# Designing a minibinder against a Paenibacillus CBM-cenC domain-containing protein

The target, a CBM-cenC domain-containing protein from Paenibacillus (possibly a single domain of it): MSNKLSIRSKKIELRRNQHGKHKRGAIKFVQNPGFTGPSFSPWVDVGEVYLSTIRPNVGDQSAFFAVQPGRSASLRQRVTLEAPGTLGYRLIYSILADRYNNRGAFQVSFLNTGIGRTFQLADVGFRNYQTFQIDFTSAAINNRSFVDLEFRVNGAGNRPSFLFLDTVVIVPRSS

The starting minibinder: MASDEEVREAEELLELLIEWWEDVRKRSREDRELMERAYRAVFDFLDWMDDKYGDEVIEEVRRRRR

Here is the predicted structure of the unmutated complex.
Amino acid sequence: MSNKLSIRSKKIELRRNQHGKHKRGAIKFVQNPGFTGPSFSPWVDVGEVYLSTIRPNVGDQSAFFAVQPGRSASLRQRVTLEAPGTLGYRLIYSILADRYNNRGAFQVSFLNTGIGRTFQLADVGFRNYQTFQIDFTSAAINNRSFVDLEFRVNGAGNRPSFLFLDTVVIVPRSS
Amino acid sequence: MASDEEVREAEELLELLIEWWEDVRKRSREDRELMERAYRAVFDFLDWMDDKYGDEVIEEVRRRRR
């Protein structure tokens, strides 16, 4: 289990990483990573964020932020980290901005940890989804058994701020 | 190829889209299916603009709105 793989290879590896005669070994930290089904559950949504079929990355739906100037919207999930002995993790997520309505900001945060990243929407690609990652150690989250993962868009300018989010996973990192 | 006239036209269409969108948002805020159809129309219009004006005009519009 020492393979360090690309995002595509990691998805294949996760599906194929079965041992013994039962399919029990796949660790799934983030629930509903593709925003499938009729609701955001178990994500908690606040504000102007919607399930949408307009610009899916993988599957049929993505999370679509359509946030008025001066307002915000968020998706939040408490993620249980069930792999004791894991020294680190990698958050992987994919985003797509709008070509014309690119004012505002997008934030990825692990709440109360200081870990996260801020994007200006003007710097996010609008042709194809771009995939990003955040690596963090168990020590950086005080060896907690969970993190509170939040995605947030803050609207700005004089037009709605549009952002699509899809394909949100956390994987363990080796060594 | 990115003429001032084309850039102005594209900017005006975006402003009209904003006005139209605000009306749609008010009508659809409690109806998720109507909201989805409305936003699909918005993105269909933006795709049409991409076809009509091309990258050079679009990038100039983006540059001017910074």
């Amino acid at each position: 289990m020492s393979n360090k793989l690309s995002i595509r290879s990691k998805k294949i590896e996760l599906r194929r990483n079965q041992h013994g005669k039962h399919k029990r070994g796949a660790i799934k930290f983030v629930q509903n990573p593709g925003f499938t089904g009729p609701s955001f559950s178990p994500w908690v949504d606040v504000g102007e964020v919607y399930l949408s079929t307009i610009r899916p990355n993988v599957g049929d739906q993505s999370a679509f932020f359509a946030v008025q100037p001066g307002r915000s919207a968020s998706l939040r999930q408490r993620v249980t980290l069930e792999a004791p002995g894991t020294l680190g993790y990698r958050l992987i997520y994919s985003i797509l901005a709008d070509r014309y309505n690119n004012r505002g900001a997008f934030q990825v945060s692990f709440l109360n940890t200081g870990i996260g990243r801020t994007f200006q929407l003007a710097d996010v690609g609008f042709r194809n989804y771009q995939t990003f990652q955040i690596d963090f150690t168990s020590a950086a989250i005080n060896n907690r058994s969970f993190v509170d993962l939040e995605f947030r868009v803050n609207g700005a300018g004089n037009r709605p701020s549009f952002l699509f989010l899809d394909t949100v996973v956390i994987v363990p990192r080796s060594s | 190829m990115a003429s001032d006239e084309e850039v102005r036209e594209a900017e005006e269409l975006l402003e009209l889209l904003i006005e139209w969108w605000e009306d749609v948002r008010k009508r659809s805020r409690e109806d998720r299916e109507l909201m989805e159809r409305a936003y699909r129309a918005v993105f269909d219009f933006l795709d049409w603009m991409d076809d009509k004006y091309g990258d050079e005009v679009i990038e100039e519009v983006r540059r001017r709105r910074r």

Every structure and every effect on binding described here came from a computational prediction, and none was measured.

(1) The first candidate carried p.Tyr39Arg in the binder's second helix, where the tyrosine lay against target residues Tyr50, Phe64, Ala66 and Phe162. Predicted binding was reduced, and the starting design remained the parent sequence. The variant could not be placed on the target with confidence, probably because a flexible, charged side chain was a poor match for this largely aromatic patch.

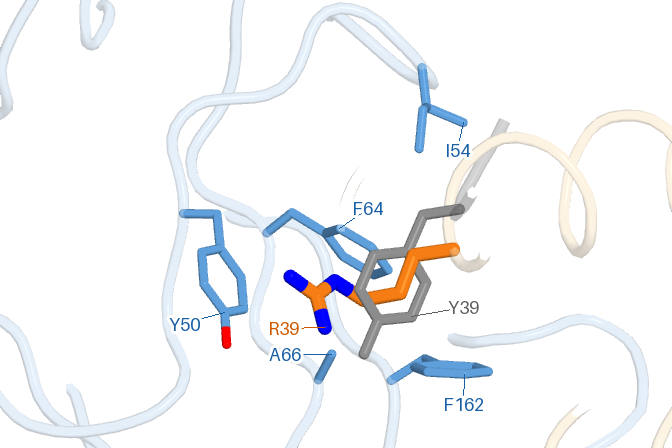
The p.Tyr39Arg substitution, with the old side chain in gray, the new one in orange, and target residues Tyr50, Ile54, Phe64, Ala66 and Phe162 in blue. Throughout, dashed lines are the polar contacts of just the one model drawn; the text counts only contacts that most of the models share.

(2) One turn earlier in the same helix, p.Met35Ile replaced a methionine that only grazed the target's Tyr50. The substitution was computed to be favorable and was carried forward. Ile35 rested properly against the Tyr50 ring, suggesting that a branched, less flexible side chain offered it a steadier nonpolar surface.

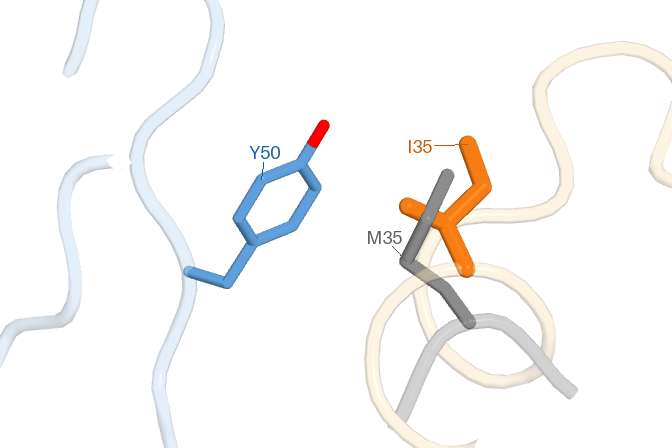
The p.Met35Ile substitution beside target Tyr50.

(3) In the third helix, p.Arg62Phe changed an arginine that leaned on the target's Arg99 and hydrogen-bonded to its backbone. This candidate scored above the parent sequence and replaced it. Phe62 contacted target Arg99 and Tyr100, although binder Asp50 and Ile58 gave up some contacts with that loop. Adding an aromatic surface while removing a positive charge near Arg99 may have outweighed those losses.

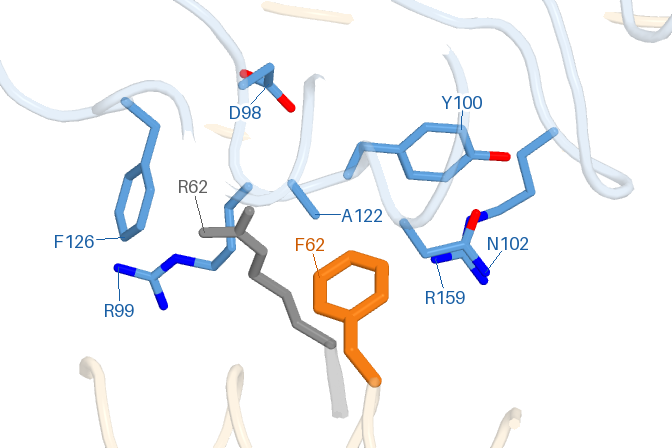
The p.Arg62Phe substitution among target residues including Arg99, Tyr100, Phe126 and Arg159.

(4) The substitution p.Arg32Leu fell in the second helix. There the arginine formed a salt bridge with target Asp45, hydrogen-bonded to the backbone of Gly47 and Val49, and lay along Tyr50. The change was predicted to be severely damaging and was dropped. No reliable binding arrangement emerged, plausibly because leucine could neither pair with the acid nor donate side-chain hydrogen bonds.

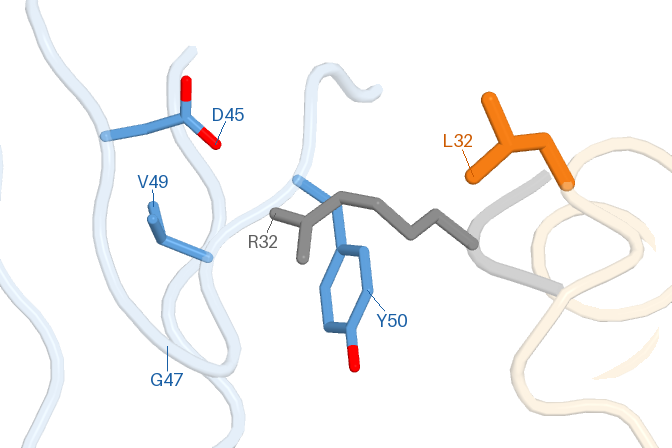
The p.Arg32Leu substitution with target Asp45, Gly47, Val49 and Tyr50.

(5) This candidate combined p.Phe43Leu in the second helix, p.Gly54Gln in the following loop and p.Asp55Gln in the third helix. Phe43 sat among target Ile54, Phe64, Asp98, Phe162 and Phe164. Binder Gly54 had no consistent partner, while Asp55 formed salt bridges with target Arg99 and Arg127. Predicted binding was much weaker, and none of the changes was kept. The complex could not be modelled confidently. A lost aromatic ring, a lost charge or a less pliable loop could each have contributed.

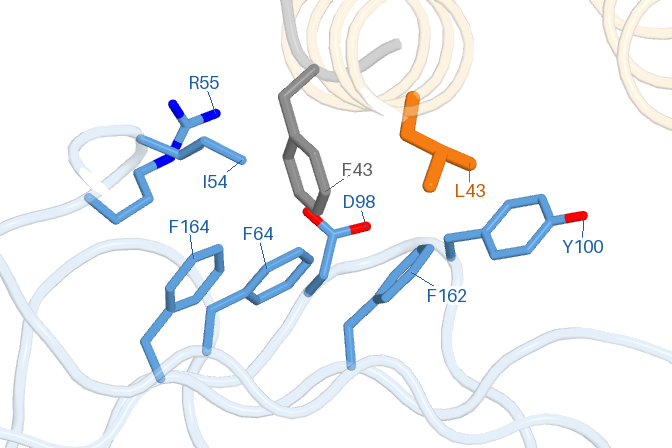
The p.Phe43Leu substitution laid onto the parent's pose, near target residues including Ile54, Phe64, Phe162 and Phe164.

(6) Toward the end of the second helix, p.Asp50Gln replaced an aspartate that was salt-bridged to target Arg99. The candidate scored far below the parent sequence and was set aside. Its position on the target was uncertain. Glutamine can form hydrogen bonds but is neutral, so negative charge near this basic loop appeared to matter at this stage.

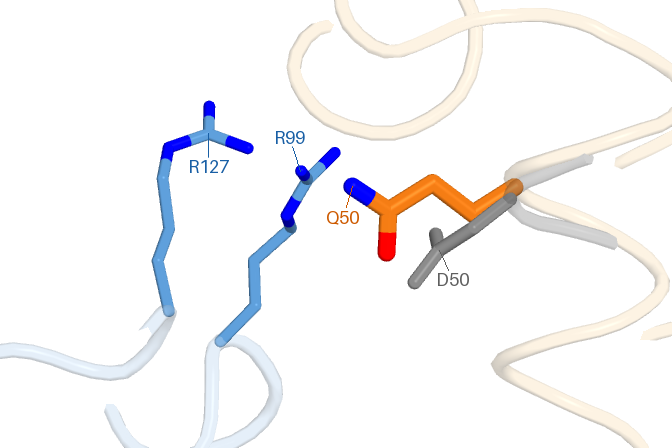
The p.Asp50Gln substitution laid onto the parent's pose, with target Arg99 and Arg127.

(7) Next came p.Arg32Lys and p.Leu46Arg in the second helix, with p.Ile58Leu in the third. Arg32 engaged target Asp45, Gly47, Val49 and Tyr50; Leu46 brushed target Asp98; and Ile58 rested on target Arg99. Predicted binding was improved, and all three entered the parent sequence. Lys32 preserved the arginine's interactions. Arg46 formed a salt bridge with target Asp98, touched Tyr100 and hydrogen-bonded to Asn101, while Leu58 also met target Tyr100. Some contacts disappeared, including the bridge from binder Asp50 to target Arg99. The new charge pair was a plausible benefit, but no substitution was tested alone.

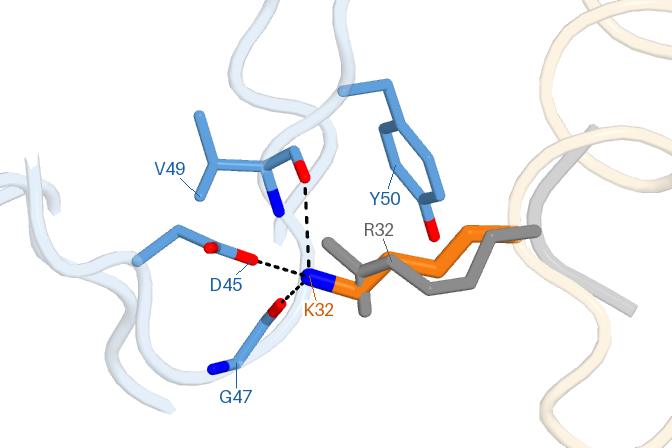
The p.Arg32Lys substitution with target Asp45, Gly47, Val49 and Tyr50.

(8) The pair p.Asp55Glu and p.Glu59Asp lengthened one third-helix acid and shortened another. Both original residues lay against target Arg99 and formed salt bridges with it. The combination was predicted to be advantageous and was retained. Glu55 bridged to target Arg127 as well as Arg99, and Asp59 kept its bridge to Arg99. Since net charge stayed the same, the gain probably reflected better placement of the acidic groups.

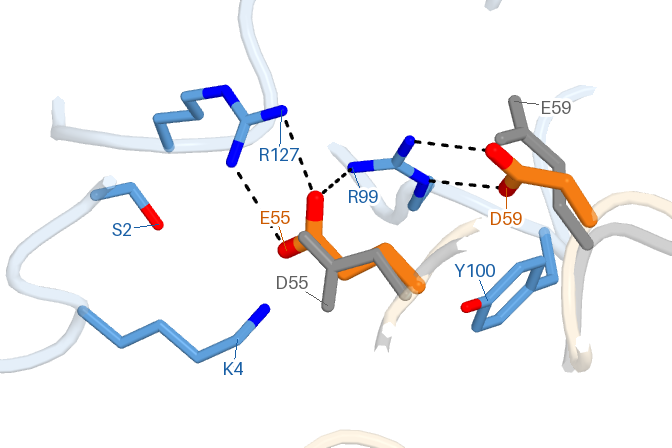
The p.Asp55Glu and p.Glu59Asp substitutions near target residues including Arg99, Tyr100 and Arg127.

(9) With p.Arg46Leu and p.Glu55Asp, two binder positions returned to their starting residues. Arg46 had contacted target Asp98, Tyr100 and Asn101, and Glu55 had paired with target Arg99 and Arg127. This was computed to be unfavorable, so the parent sequence stood. Asp55 still bridged to those arginines, but Leu46 hardly reached target Asp98, and contacts shifted elsewhere. That pattern pointed to the loss of Arg46's polar interactions, without ruling out a cost from the shorter acid.

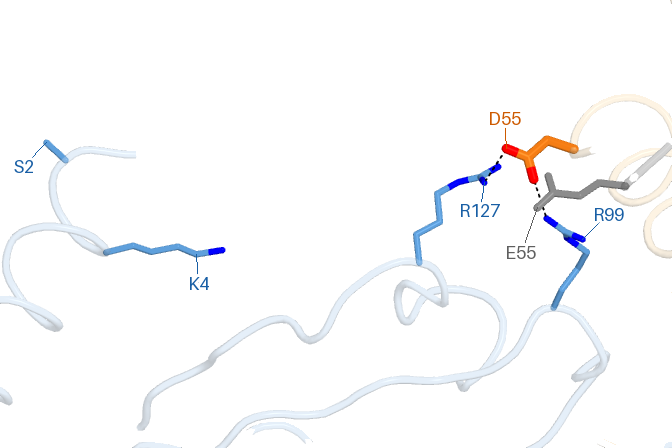
The p.Glu55Asp substitution with target Ser2, Lys4, Arg99 and Arg127.

(10) This candidate joined p.Glu11Ser in the first helix with p.Arg66Glu at the binder's C-terminus. Glu11 had no lasting target contact, and Arg66 used its backbone to hydrogen-bond to target Asn158. Predicted binding was essentially unchanged, and the pair was not adopted. Ser11 likewise found no partner, and Glu66 only skimmed target Asn158 and Arg159. Neither side chain seemed to contribute much.

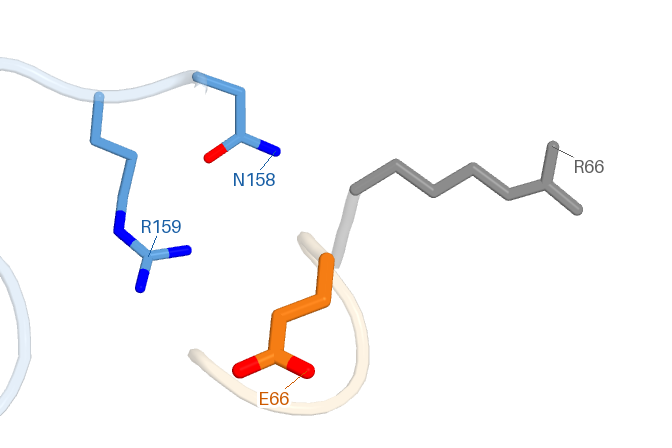
The p.Arg66Glu substitution beside target Asn158 and Arg159.

(11) The substitution p.Tyr39Arg appeared again, now in a parent sequence whose tyrosine covered target Phe64, Ala66 and Phe162. Predicted binding was sharply reduced, and tyrosine stayed. Arg39 reached target Phe64 and Phe162 but not Ala66, and the binder also lost contacts with target Tyr100 and Asn101. Arginine could apparently lie across this patch without reproducing the fit of an aromatic ring.

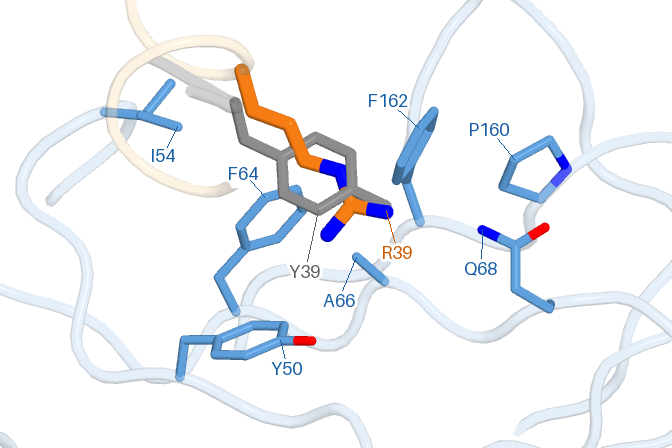
The p.Tyr39Arg substitution among target residues including Phe64, Ala66, Gln68 and Phe162.

(12) Three conservative substitutions came together: p.Leu14Val, p.Ile35Met and p.Tyr39Phe. Leu14, in the first helix, had no regular partner; Ile35 touched target Tyr50; and Tyr39 lay on target Phe64, Ala66 and Phe162. The set was predicted to be tolerated, with no clear gain, and was not carried forward. Val14 stayed out of contact, Met35 met target Tyr50, and Phe39 held the same patch while also reaching Tyr50. A ring without a hydroxyl seemed sufficient here, though opposing effects could have cancelled out.

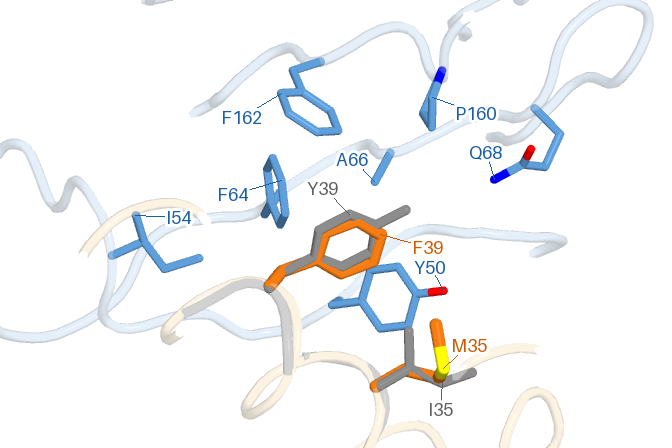
The p.Tyr39Phe and p.Ile35Met substitutions with target residues including Tyr50, Phe64, Ala66 and Phe162.

(13) In the first helix, p.Trp21Tyr exchanged a tryptophan that made only glancing contact with target Gln68. The candidate scored about level with the parent sequence, which was kept. Tyr21 was similarly peripheral, just reaching target Pro160, and contacts were both gained and lost elsewhere. The larger ring evidently offered little extra at this edge of the interface.

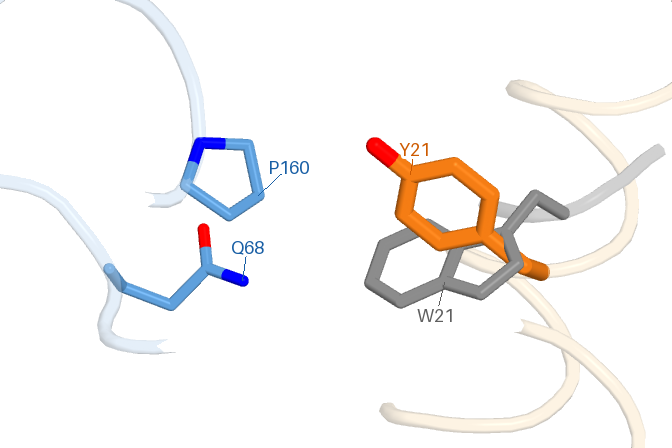
The p.Trp21Tyr substitution near target Gln68 and Pro160.

(14) The next candidate paired p.Trp21Glu with p.Asp51Arg in the second helix. Trp21 scarcely reached target Gln68, and Asp51 had no persistent target contact. Predicted binding was stronger, making this the new parent sequence. Neither new side chain engaged the target steadily, so their own contacts did not explain the result. Elsewhere, binder Arg25 settled against target Gln68, Tyr39 gained a hydrogen bond to that glutamine, and the backbone of Asp59 bonded to target Tyr100. Binder Arg46 and Asp50 lost contacts around Tyr100. A small shift in the binder's seating may have been responsible.

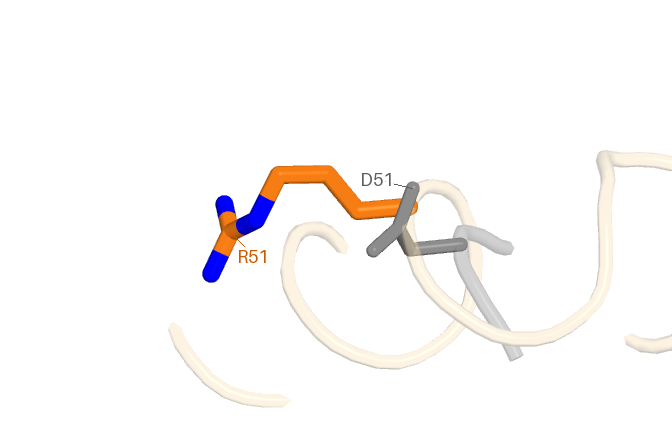
The p.Asp51Arg substitution, with no target residue close enough to be drawn.

(15) Here p.Tyr39Phe was tested alone. The tyrosine now hydrogen-bonded to target Gln68 in addition to covering Phe64, Ala66 and Phe162. The substitution was computed to be strongly unfavorable and was discarded. Phe39 retained the nonpolar contacts but lacked the hydroxyl for Gln68, and binder Asp59 lost contacts with target Tyr100. The hydroxyl had probably become valuable once it had a partner, which would explain the contrast with candidate 12.

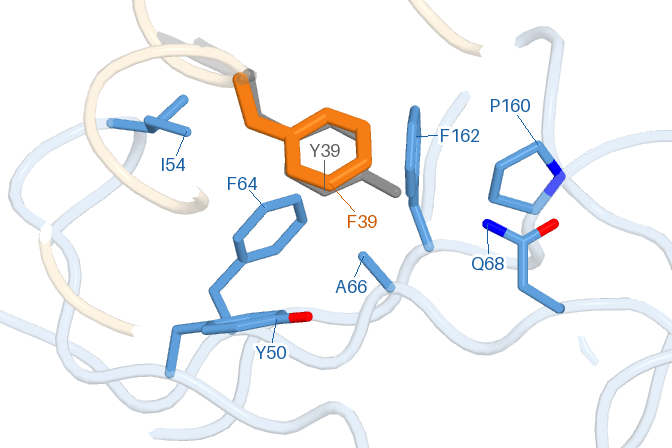
The p.Tyr39Phe substitution with target residues including Phe64, Ala66, Gln68 and Phe162.

(16) This candidate combined p.Tyr39Phe with p.Arg66Glu. Tyr39 had the same nonpolar contacts and bond to target Gln68, while Arg66 lightly touched target Asn158 and Arg159. It scored far below the parent sequence, and neither change was kept. Glu66 formed a salt bridge with target Arg103, but the Gln68 bond was missing and binder Asp59 again lost contacts with target Tyr100. The terminal charge pair apparently could not make up for the absent hydroxyl.

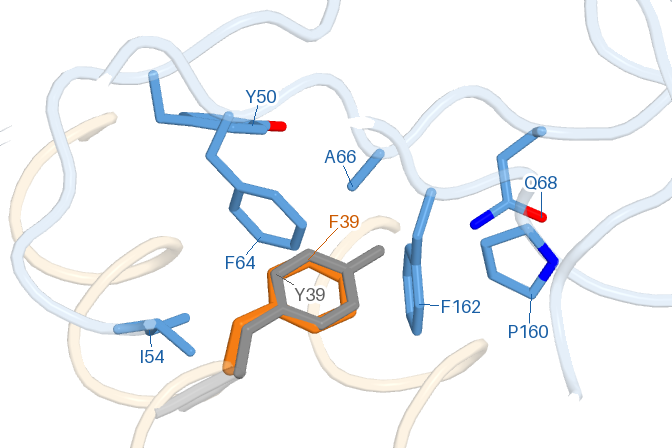
The p.Tyr39Phe substitution amid target residues including Tyr50, Phe64, Gln68 and Phe162.

The best design overall was candidate 14, whose predicted binding was far stronger than that of the start and whose interface was modelled with confidence. It carried p.Trp21Glu, p.Arg32Lys, p.Met35Ile, p.Leu46Arg, p.Asp51Arg, p.Asp55Glu, p.Ile58Leu, p.Glu59Asp and p.Arg62Phe.

Its sequence: MASDEEVREAEELLELLIEWEEDVRKRSREDKELIERAYRAVFDFRDWMDRKYGEEVLDEVFRRRR

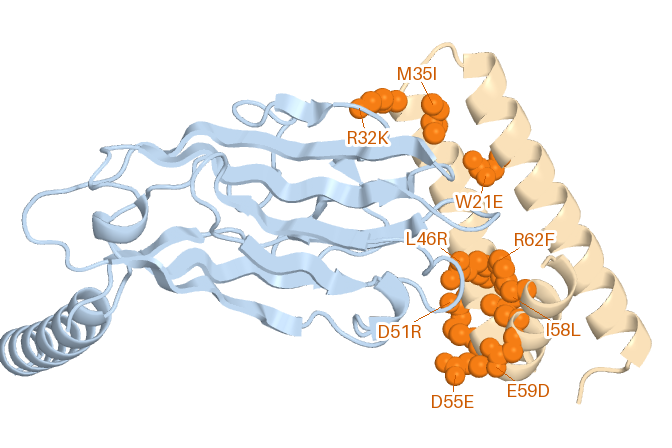
The whole final complex, with the target in pale blue, the binder in pale orange and side chains that differ from the start as orange spheres.

For this target, the predictions favored a second helix with an aromatic center. Binder Tyr39 covered target Phe64, Ala66 and Phe162 while bonding to Gln68, and Ile35 extended the nonpolar surface to target Tyr50. Binder Phe43 filled the neighboring patch around target Ile54 and Phe164, though it was never changed alone. Positive side chains were favored on either side: lysine or arginine at binder position 32 for target Asp45 and the nearby backbone, and probably arginine at 46 for target Asp98. Binder Glu36, Arg40 and Asp47 added polar contacts with target Ser52, Thr53 and Arg55, respectively, but went untested.

On the third helix, the predictions favored acids facing target Arg99 and Arg127, best arranged as Glu55 with Asp59, and nonpolar side chains, Leu58 and Phe62, against target Tyr100. They argued against leucine at binder position 32, arginine at 39, and removing the Tyr39 hydroxyl once it had a hydrogen-bond partner. Neutralizing binder Asp50 was also disfavored, at least while it paired with target Arg99.